Reading a nanobody interface with a YfcL family protein

The target is a YfcL family protein from Pseudidiomarina, or possibly one domain of it: MKTAYTDPELEQLLERFNKALFETDPMNTCCQENDNYDEYERIAATAVNYMVKGASERDAIEKALVDSFDDLVTEDKVDQVFTASVMKN

The starting design is a 117-residue nanobody: DVQLVESGGGVVQPGGSLRLSCVASGYTFSGYIMGWYRQAPGKEREKVAHITGTGSTYYADSAKGRFTISRDESKNTVYLQMNSLRPEDTAAYYCRAFHPLLLPDYWGQGTLVTVSS

Structure prediction before any mutation:
């Protein structure tokens, strides 16, 4: 293990990002209506990975969304997720 | 090589209980989130529950109050205690190991649960 993050810290970041993505549903997947808590799980994990590599939280969220949804991602959608993420503990 | 092997499935009457086990081998799953998923015929696979390395749990609405996920680090095993079983719980149940930084995800081959009168 060679990361600056501990396993509990990675879990906490993942949970925070996953919850923010799930609650805002920036890509209109209807994950809440379908009770699909995992809809954004790998995107949240990808954002965690970007942060481990030194990205800011907003940039990490943006890059992770773009990796999966490409040019469908807008700054407004990224801002909604980021705002939800930073207002959570 | 990493393997997840589920066991404990079977046929049970409505209202009955079963305990599923998922034994992990090949290396430690430090930092992995361990989960149970199920897939009924003709339906999409759905998450039932997960447990993190720190012990935090999540339950789907369909499982809350009836199912309990737990892990025993010394045995490298994850359990799903299923109580008050209903016919709609009939499905193949799969164990999963997920890590935010590491690919791939690992899946077991499944254990069948049938709830019928």
């Amino acid at each position: 293990m060679k990361t600056a993050y501990t396993d509990p810290e990675l879990e906490q970041l993942l949970e925070r990002f996953n919850k923010a993505l799930f609650e805002t549903d920036p890509m209109n997947t209807c994950c809440q209506e379908n009770d699909n808590y995992d809809e954004y799980e790998r995107i949240a994990a990808t954002a965690v990975n970007y942060m481990v590599k030194g990205a800011s939280e907003r940039d990490a969220i943006e890059k992770a969304l773009v990796d999966s949804f490409d040019d469908l991602v807008t700054e407004d959608k990224v801002d909604q997720v980021f705002t939800a993420s930073v207002m959570k503990n | 090589d990493v393997q997840l092997v589920e066991s404990g499935g079977g046929v049970v009457q409505p209202g009955g209980s079963l305990r599923l086990s998922c034994v992990a081998s090949g290396y430690t799953f430090s930092g992995y989130i361990m989960g149970w998923y199920r897939q009924a015929p003709g339906k999409e696979r759905e998450k039932v529950a997960h447990i993190t390395g720190t012990g935090s749990t999540y339950y789907a609405d369909s499982a809350k109050g009836r199912f309990t996920i737990s892990r025993d680090e010394s045995k490298n095993t994850v359990y799903l205690q299923m109580n008050s079983l209903r016919p709609e719980d009939t499905a193949a149940y799969y164990c999963r190991a997920f890590h935010p930084l590491l690919l791939p995800d690992y899946w077991g081959q499944g254990t069948l649960v049938t709830v019928s009168s």

Numbering is sequential along each chain. All structures and binding outcomes here are computer predictions, not measurements.

The nanobody lies across a largely helical surface. CDR1 and CDR2 hydrogen-bond to the target's Asp7 and Glu11, while CDR3 lays nonpolar side chains against Leu10, Leu14 and Ala45. The target's Asp38, Glu41 and Arg42 meet charged residues from CDR3 and the framework. Each mutant is built on the current lead, the best design so far, and compared with it.

Problem: The binder's Pro104, in CDR3, makes no lasting contact with the target. What does Pro104 to Val do?

Solution: Predicted affinity rises, and this mutant becomes the current lead. Val104 makes no lasting contact either, but its neighbours shift. The backbones of Pro100 and Leu101 gain hydrogen bonds to the target's Asn49, Phe98 replaces Pro100 against Ala45, and Leu101 gives up packing with Asn49 and Val52. Removing proline's ring probably lets the loop settle differently.

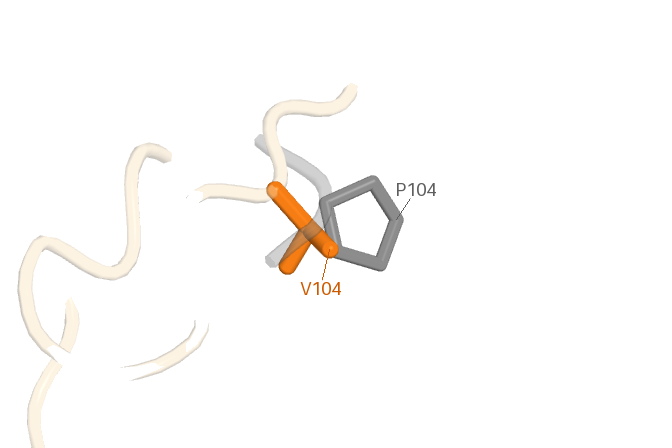
Pro104 to Val, with no target residue near enough to draw; close-ups show the old side chain in gray, the new in orange and target residues in blue. These views use one predicted model apiece and draw its polar contacts as dashes; the text goes by what most predictions agree on, which may be fewer bonds.

Problem: In the current lead, Asp105 of CDR3 only grazes the target's Arg42. How does Asp105 to Glu fare?

Solution: Predicted affinity is about the same, so Asp105 stays. Glu105 forms a salt bridge with Arg42, but the longer, more flexible side chain apparently adds little when the charge is already there.

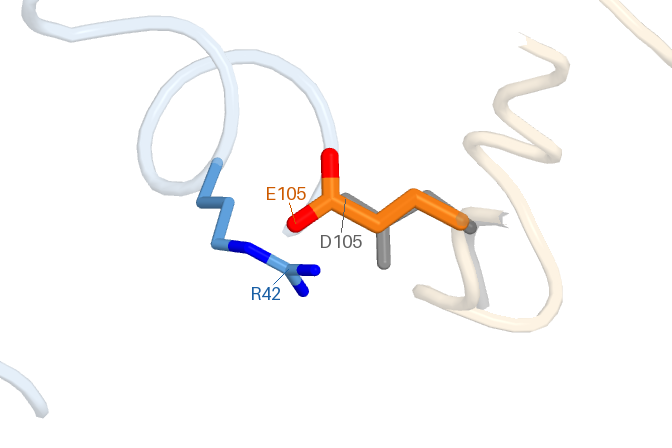
Asp105 to Glu, with the target's Arg42.

Problem: Leu101 of CDR3 rests against the target's Leu10, and its backbone bonds to Asn49. What follows from Leu101 to Ile?

Solution: The mutant is a poorer predicted binder and is set aside. Ile101 keeps both interactions, so the contacts do not explain the loss. Branching nearer the backbone may suit the loop less well.

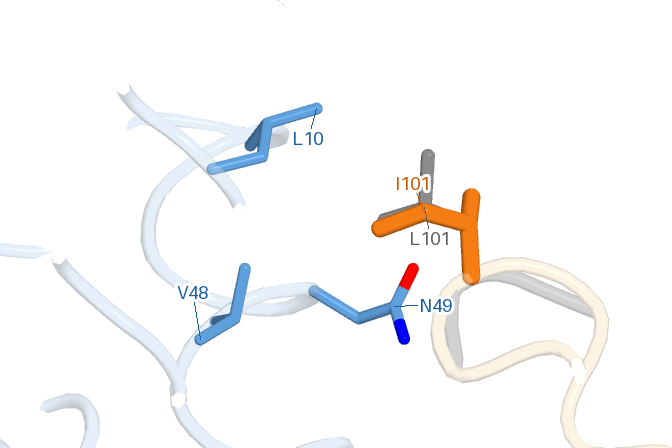
Leu101 to Ile, with the target's Leu10, Val48 and Asn49.

Problem: Gly31 of CDR1 has no persistent target contact in the current lead. What is the effect of Gly31 to Asn?

Solution: The substitution is expected to reduce affinity, and Gly31 is retained. Asn31 merely brushes the target's Asp7, perhaps too little to repay the loss of glycine's backbone freedom.

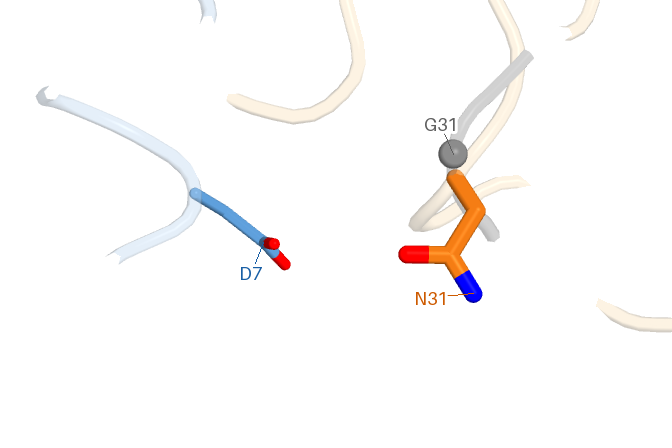
Gly31 to Asn, with the target's Asp7.

Problem: Thr54 of CDR2 sits against the target's Pro8 and Glu11, hydrogen-bonding to Glu11 through both backbone and side chain. How does Thr54 to Tyr compare?

Solution: Predicted affinity falls, so Thr54 stays. Tyr54 extends the packing to Asp7 and keeps the backbone bond, but the side-chain bond disappears. Elsewhere, the binder's His50 gains a hydrogen bond to the target's Glu15, and Leu103 loses contact with Ala45. A short hydroxyl placed beside the carboxylate seems worth more than a broad ring.

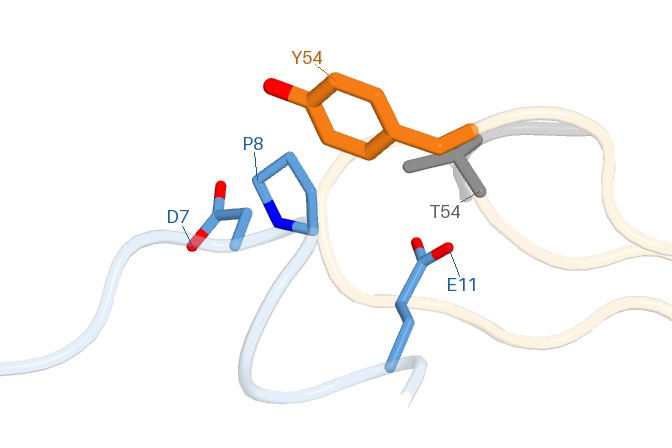
Thr54 to Tyr, with the target's Asp7, Pro8 and Glu11.

Problem: Leu103 of CDR3 lies against the target's Ala45, with a backbone hydrogen bond to Arg42. What happens with Leu103 to Arg?

Solution: The substitution is predicted to be very harmful and is dropped. The mutant cannot be placed reliably on the target, so its contacts are unknown. A positive charge plausibly suits neither the nonpolar Ala45 nor the nearby Arg42.

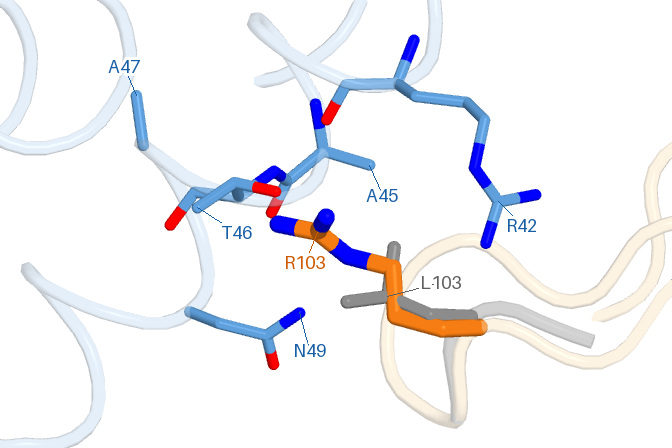
Leu103 to Arg, overlaid on the earlier design's pose, with the target's Arg42, Ala45, Thr46, Ala47 and Asn49.

Problem: Arg96 of CDR3 forms salt bridges with the target's Asp38 and Glu41, while lying near the like-charged Arg42. What does Arg96 to Val bring?

Solution: Predicted affinity falls sharply, and Arg96 is kept. No trustworthy binding arrangement emerges. Valine cannot pair with the acids, and that loss likely outweighs any relief from repulsion by Arg42.

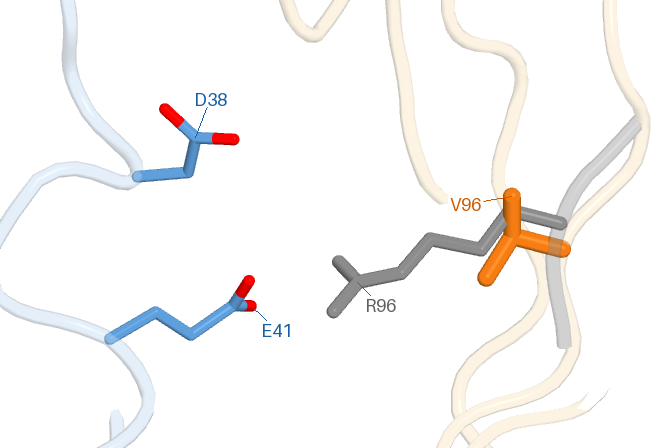
Arg96 to Val, with the target's Asp38 and Glu41.

Problem: The binder's Tyr58, in CDR2, leans on the target's Tyr37, a loop residue. What is the result of Tyr58 to Val?

Solution: This mutant is a poorer predicted binder, leaving the current lead unchanged. Val58 has no lasting target contact, and the binder's Arg96 is no longer close to Arg42. Valine is probably too short to replace the contact between aromatic side chains.

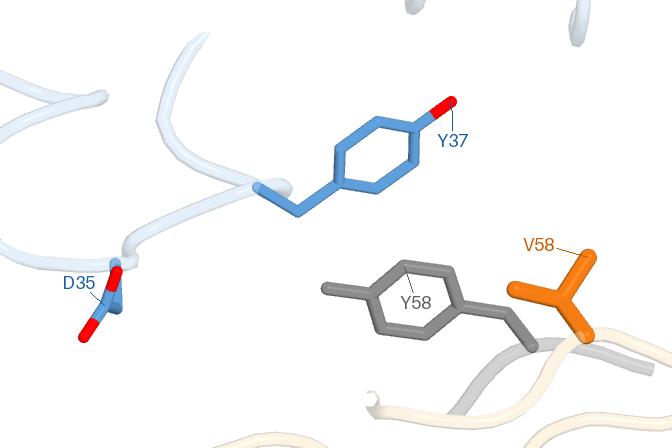
Tyr58 to Val, with the target's Asp35 and Tyr37.

Problem: The binder's Asp105 is still in glancing contact with the target's Arg42. How does Asp105 to Ser fare?

Solution: A large drop in affinity is predicted, and Asp105 remains. The model finds no dependable placement for this mutant. Since glutamate is tolerated and serine is not, the negative charge appears to matter, whether by attracting Arg42 or by supporting the loop.

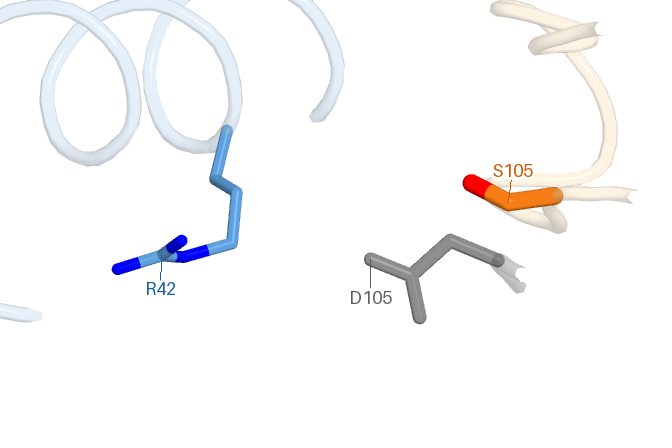
Asp105 to Ser, with the target's Arg42.

Problem: Phe98 of CDR3 presses against the target's Glu41 and Ala45. What comes of Phe98 to Asn?

Solution: The substitution is expected to reduce affinity greatly and is not kept. How the mutant would sit is uncertain. A small polar amide presumably cannot cover this stretch of helix as the ring does.

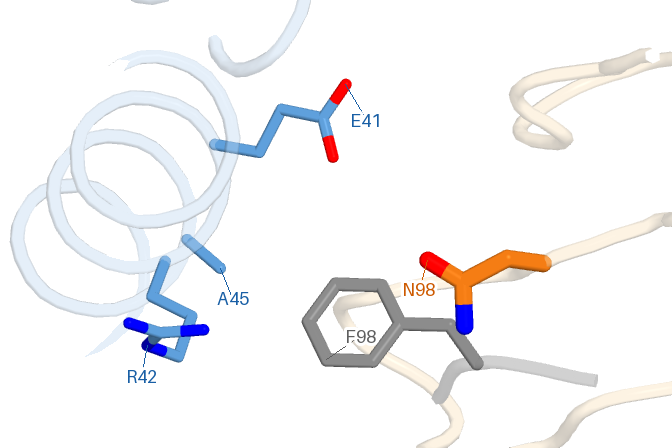
Phe98 to Asn, with the target's Glu41, Arg42 and Ala45.

Problem: Pro100 of CDR3 touches the target's Leu14, and its backbone bonds to Asn49. What does Pro100 to Phe do?

Solution: The mutant is a far better predicted binder and becomes the current lead, carrying Val104 with it. Phe100 keeps both interactions and also reaches Leu10 and Glu11, while the binder's Ser30 gains a hydrogen bond to Asp7. The larger ring likely buries nonpolar surface that proline leaves uncovered.

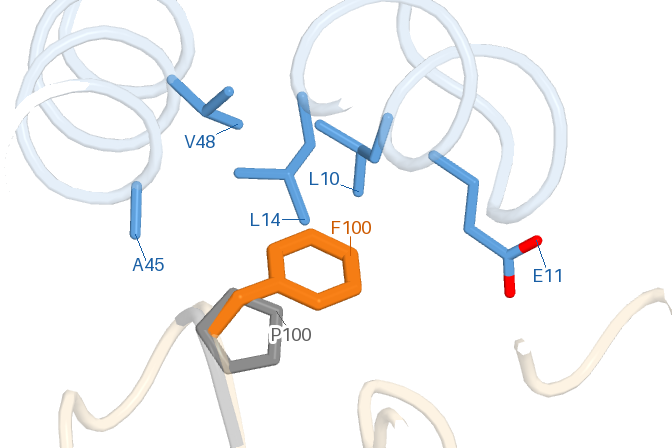
Pro100 to Phe, with the target's Leu10, Glu11, Leu14, Ala45 and Val48.

Problem: Gly53 of CDR2 makes a backbone hydrogen bond to the target's Glu11. What follows from Gly53 to Phe?

Solution: Predicted affinity falls steeply, so Gly53 stays. The backbone bond survives, but the ring adds no lasting contact, and the binder's Thr52 stops packing against Glu11. The bulk may distort a turn that fits closely around this glutamate.

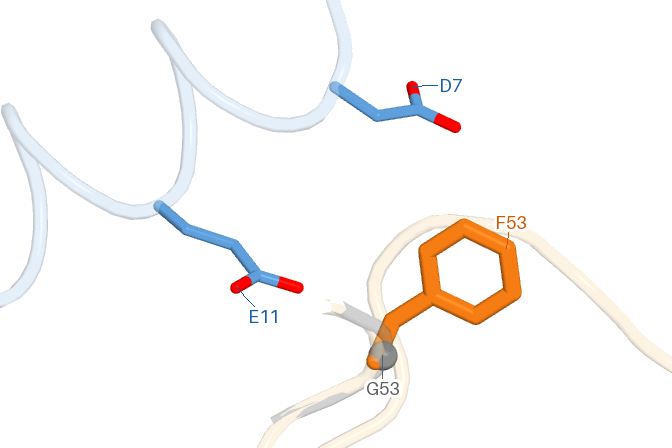
Gly53 to Phe, with the target's Asp7 and Glu11.

Problem: Ile33 of CDR1 contacts the target's Leu14. How does Ile33 to Tyr compare?

Solution: The substitution is predicted to be harmful, and Ile33 is retained. Tyr33 still touches Leu14, so the contacts offer no clear explanation. The larger ring may simply fit less comfortably.

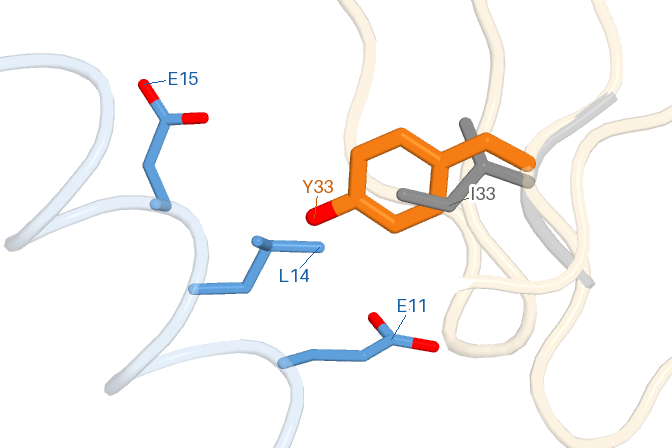
Ile33 to Tyr, with the target's Glu11, Leu14 and Glu15.

Problem: The binder's Phe100 covers the target's Leu10, Glu11 and Leu14, with a backbone bond to Asn49. What is the effect of Phe100 to Tyr?

Solution: Predicted affinity holds about level, and the current lead keeps Phe100. Tyr100 makes the same contacts, suggesting that the ring does the work and the hydroxyl is merely accommodated.

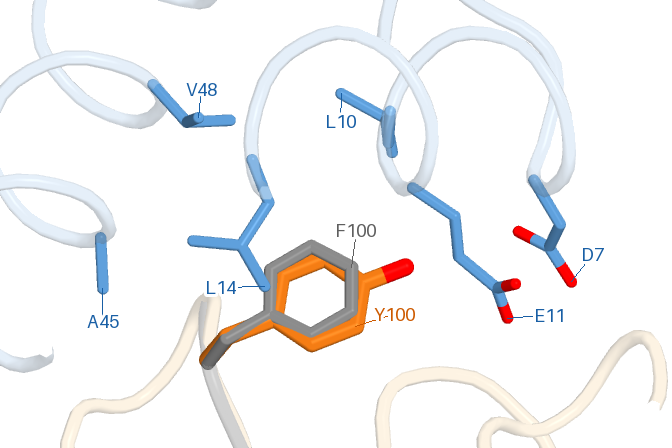
Phe100 to Tyr, with the target's Asp7, Leu10, Glu11, Leu14, Ala45 and Val48.

Problem: Thr28 of CDR1 does not consistently touch the target. What happens with Thr28 to Ser?

Solution: The substitution is predicted to be harmless but no help, so Thr28 stays. Ser28 also lacks lasting contact, and a methyl group away from the interface probably matters little.

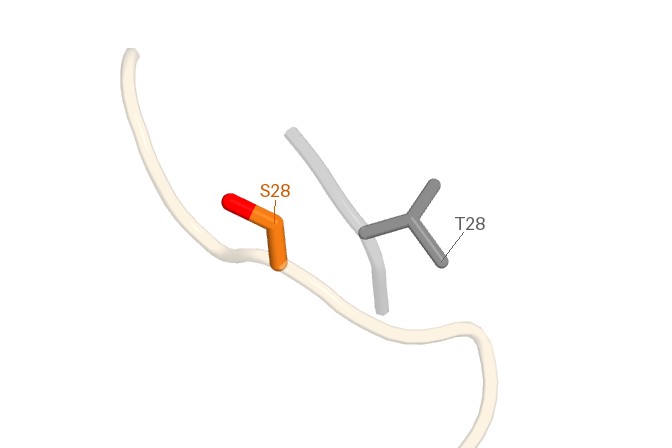
Thr28 to Ser, with no target residue near enough to draw.

Problem: Met34 of CDR1 has no regular contact with the target. What does Met34 to Ile bring?

Solution: Predicted affinity is essentially unchanged, and Met34 is kept. Ile34 does not engage the target either, although the binder's Thr54 now meets Asp7. One nonpolar side chain seems to stand in adequately for the other.

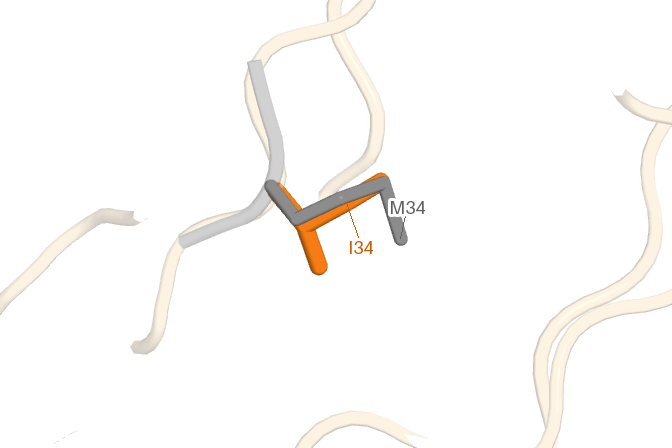
Met34 to Ile, with no target residue near enough to draw.

The best design overall combines Pro104 to Val with Pro100 to Phe. It is a far better predicted binder than the start, though its modelled interface is only moderately certain.

Its sequence is: DVQLVESGGGVVQPGGSLRLSCVASGYTFSGYIMGWYRQAPGKEREKVAHITGTGSTYYADSAKGRFTISRDESKNTVYLQMNSLRPEDTAAYYCRAFHFLLLVDYWGQGTLVTVSS

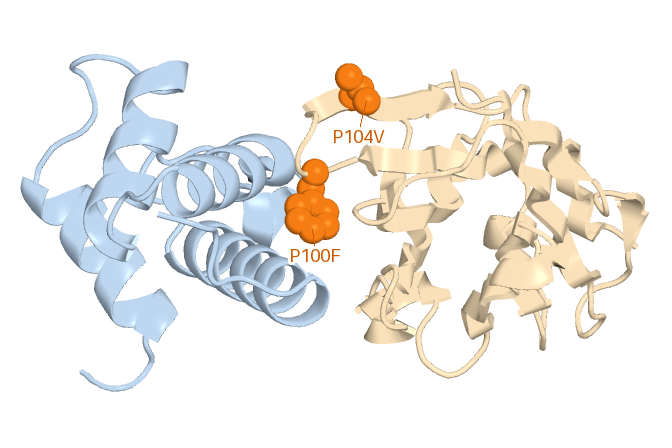
The final complex, with the target in pale blue, the binder in pale orange and the side chains that differ from the start as orange spheres.

Against this target, the predictions favor nonpolar coverage of the helices, flanked by matched charges. The patch around the target's Leu10 and Leu14 suits Phe or Tyr at binder position 100, supported by Leu101 and Ile33. The binder's Phe98 and Leu103 cover Ala45, and Val rather than Pro at 104 appears to help the CDR3 backbone bond to Asn49.

The target's Asp38 and Glu41 call for a positive partner at binder position 96, and Arg42 for Asp or Glu at 105. Its Glu11 is best served by the compact Thr52, Gly53 and Thr54 of CDR2, and its Tyr37 by the binder's aromatic Tyr58.

The predictions disfavor removing the charges at binder positions 96 and 105, putting a small polar residue at 98 or a positive one at 103, and shortening 58. They also weigh against large rings at 33, 53 and 54, Asn at 31 and Ile at 101. Added bulk is favored only where the target seems to offer open nonpolar surface, as it does opposite position 100.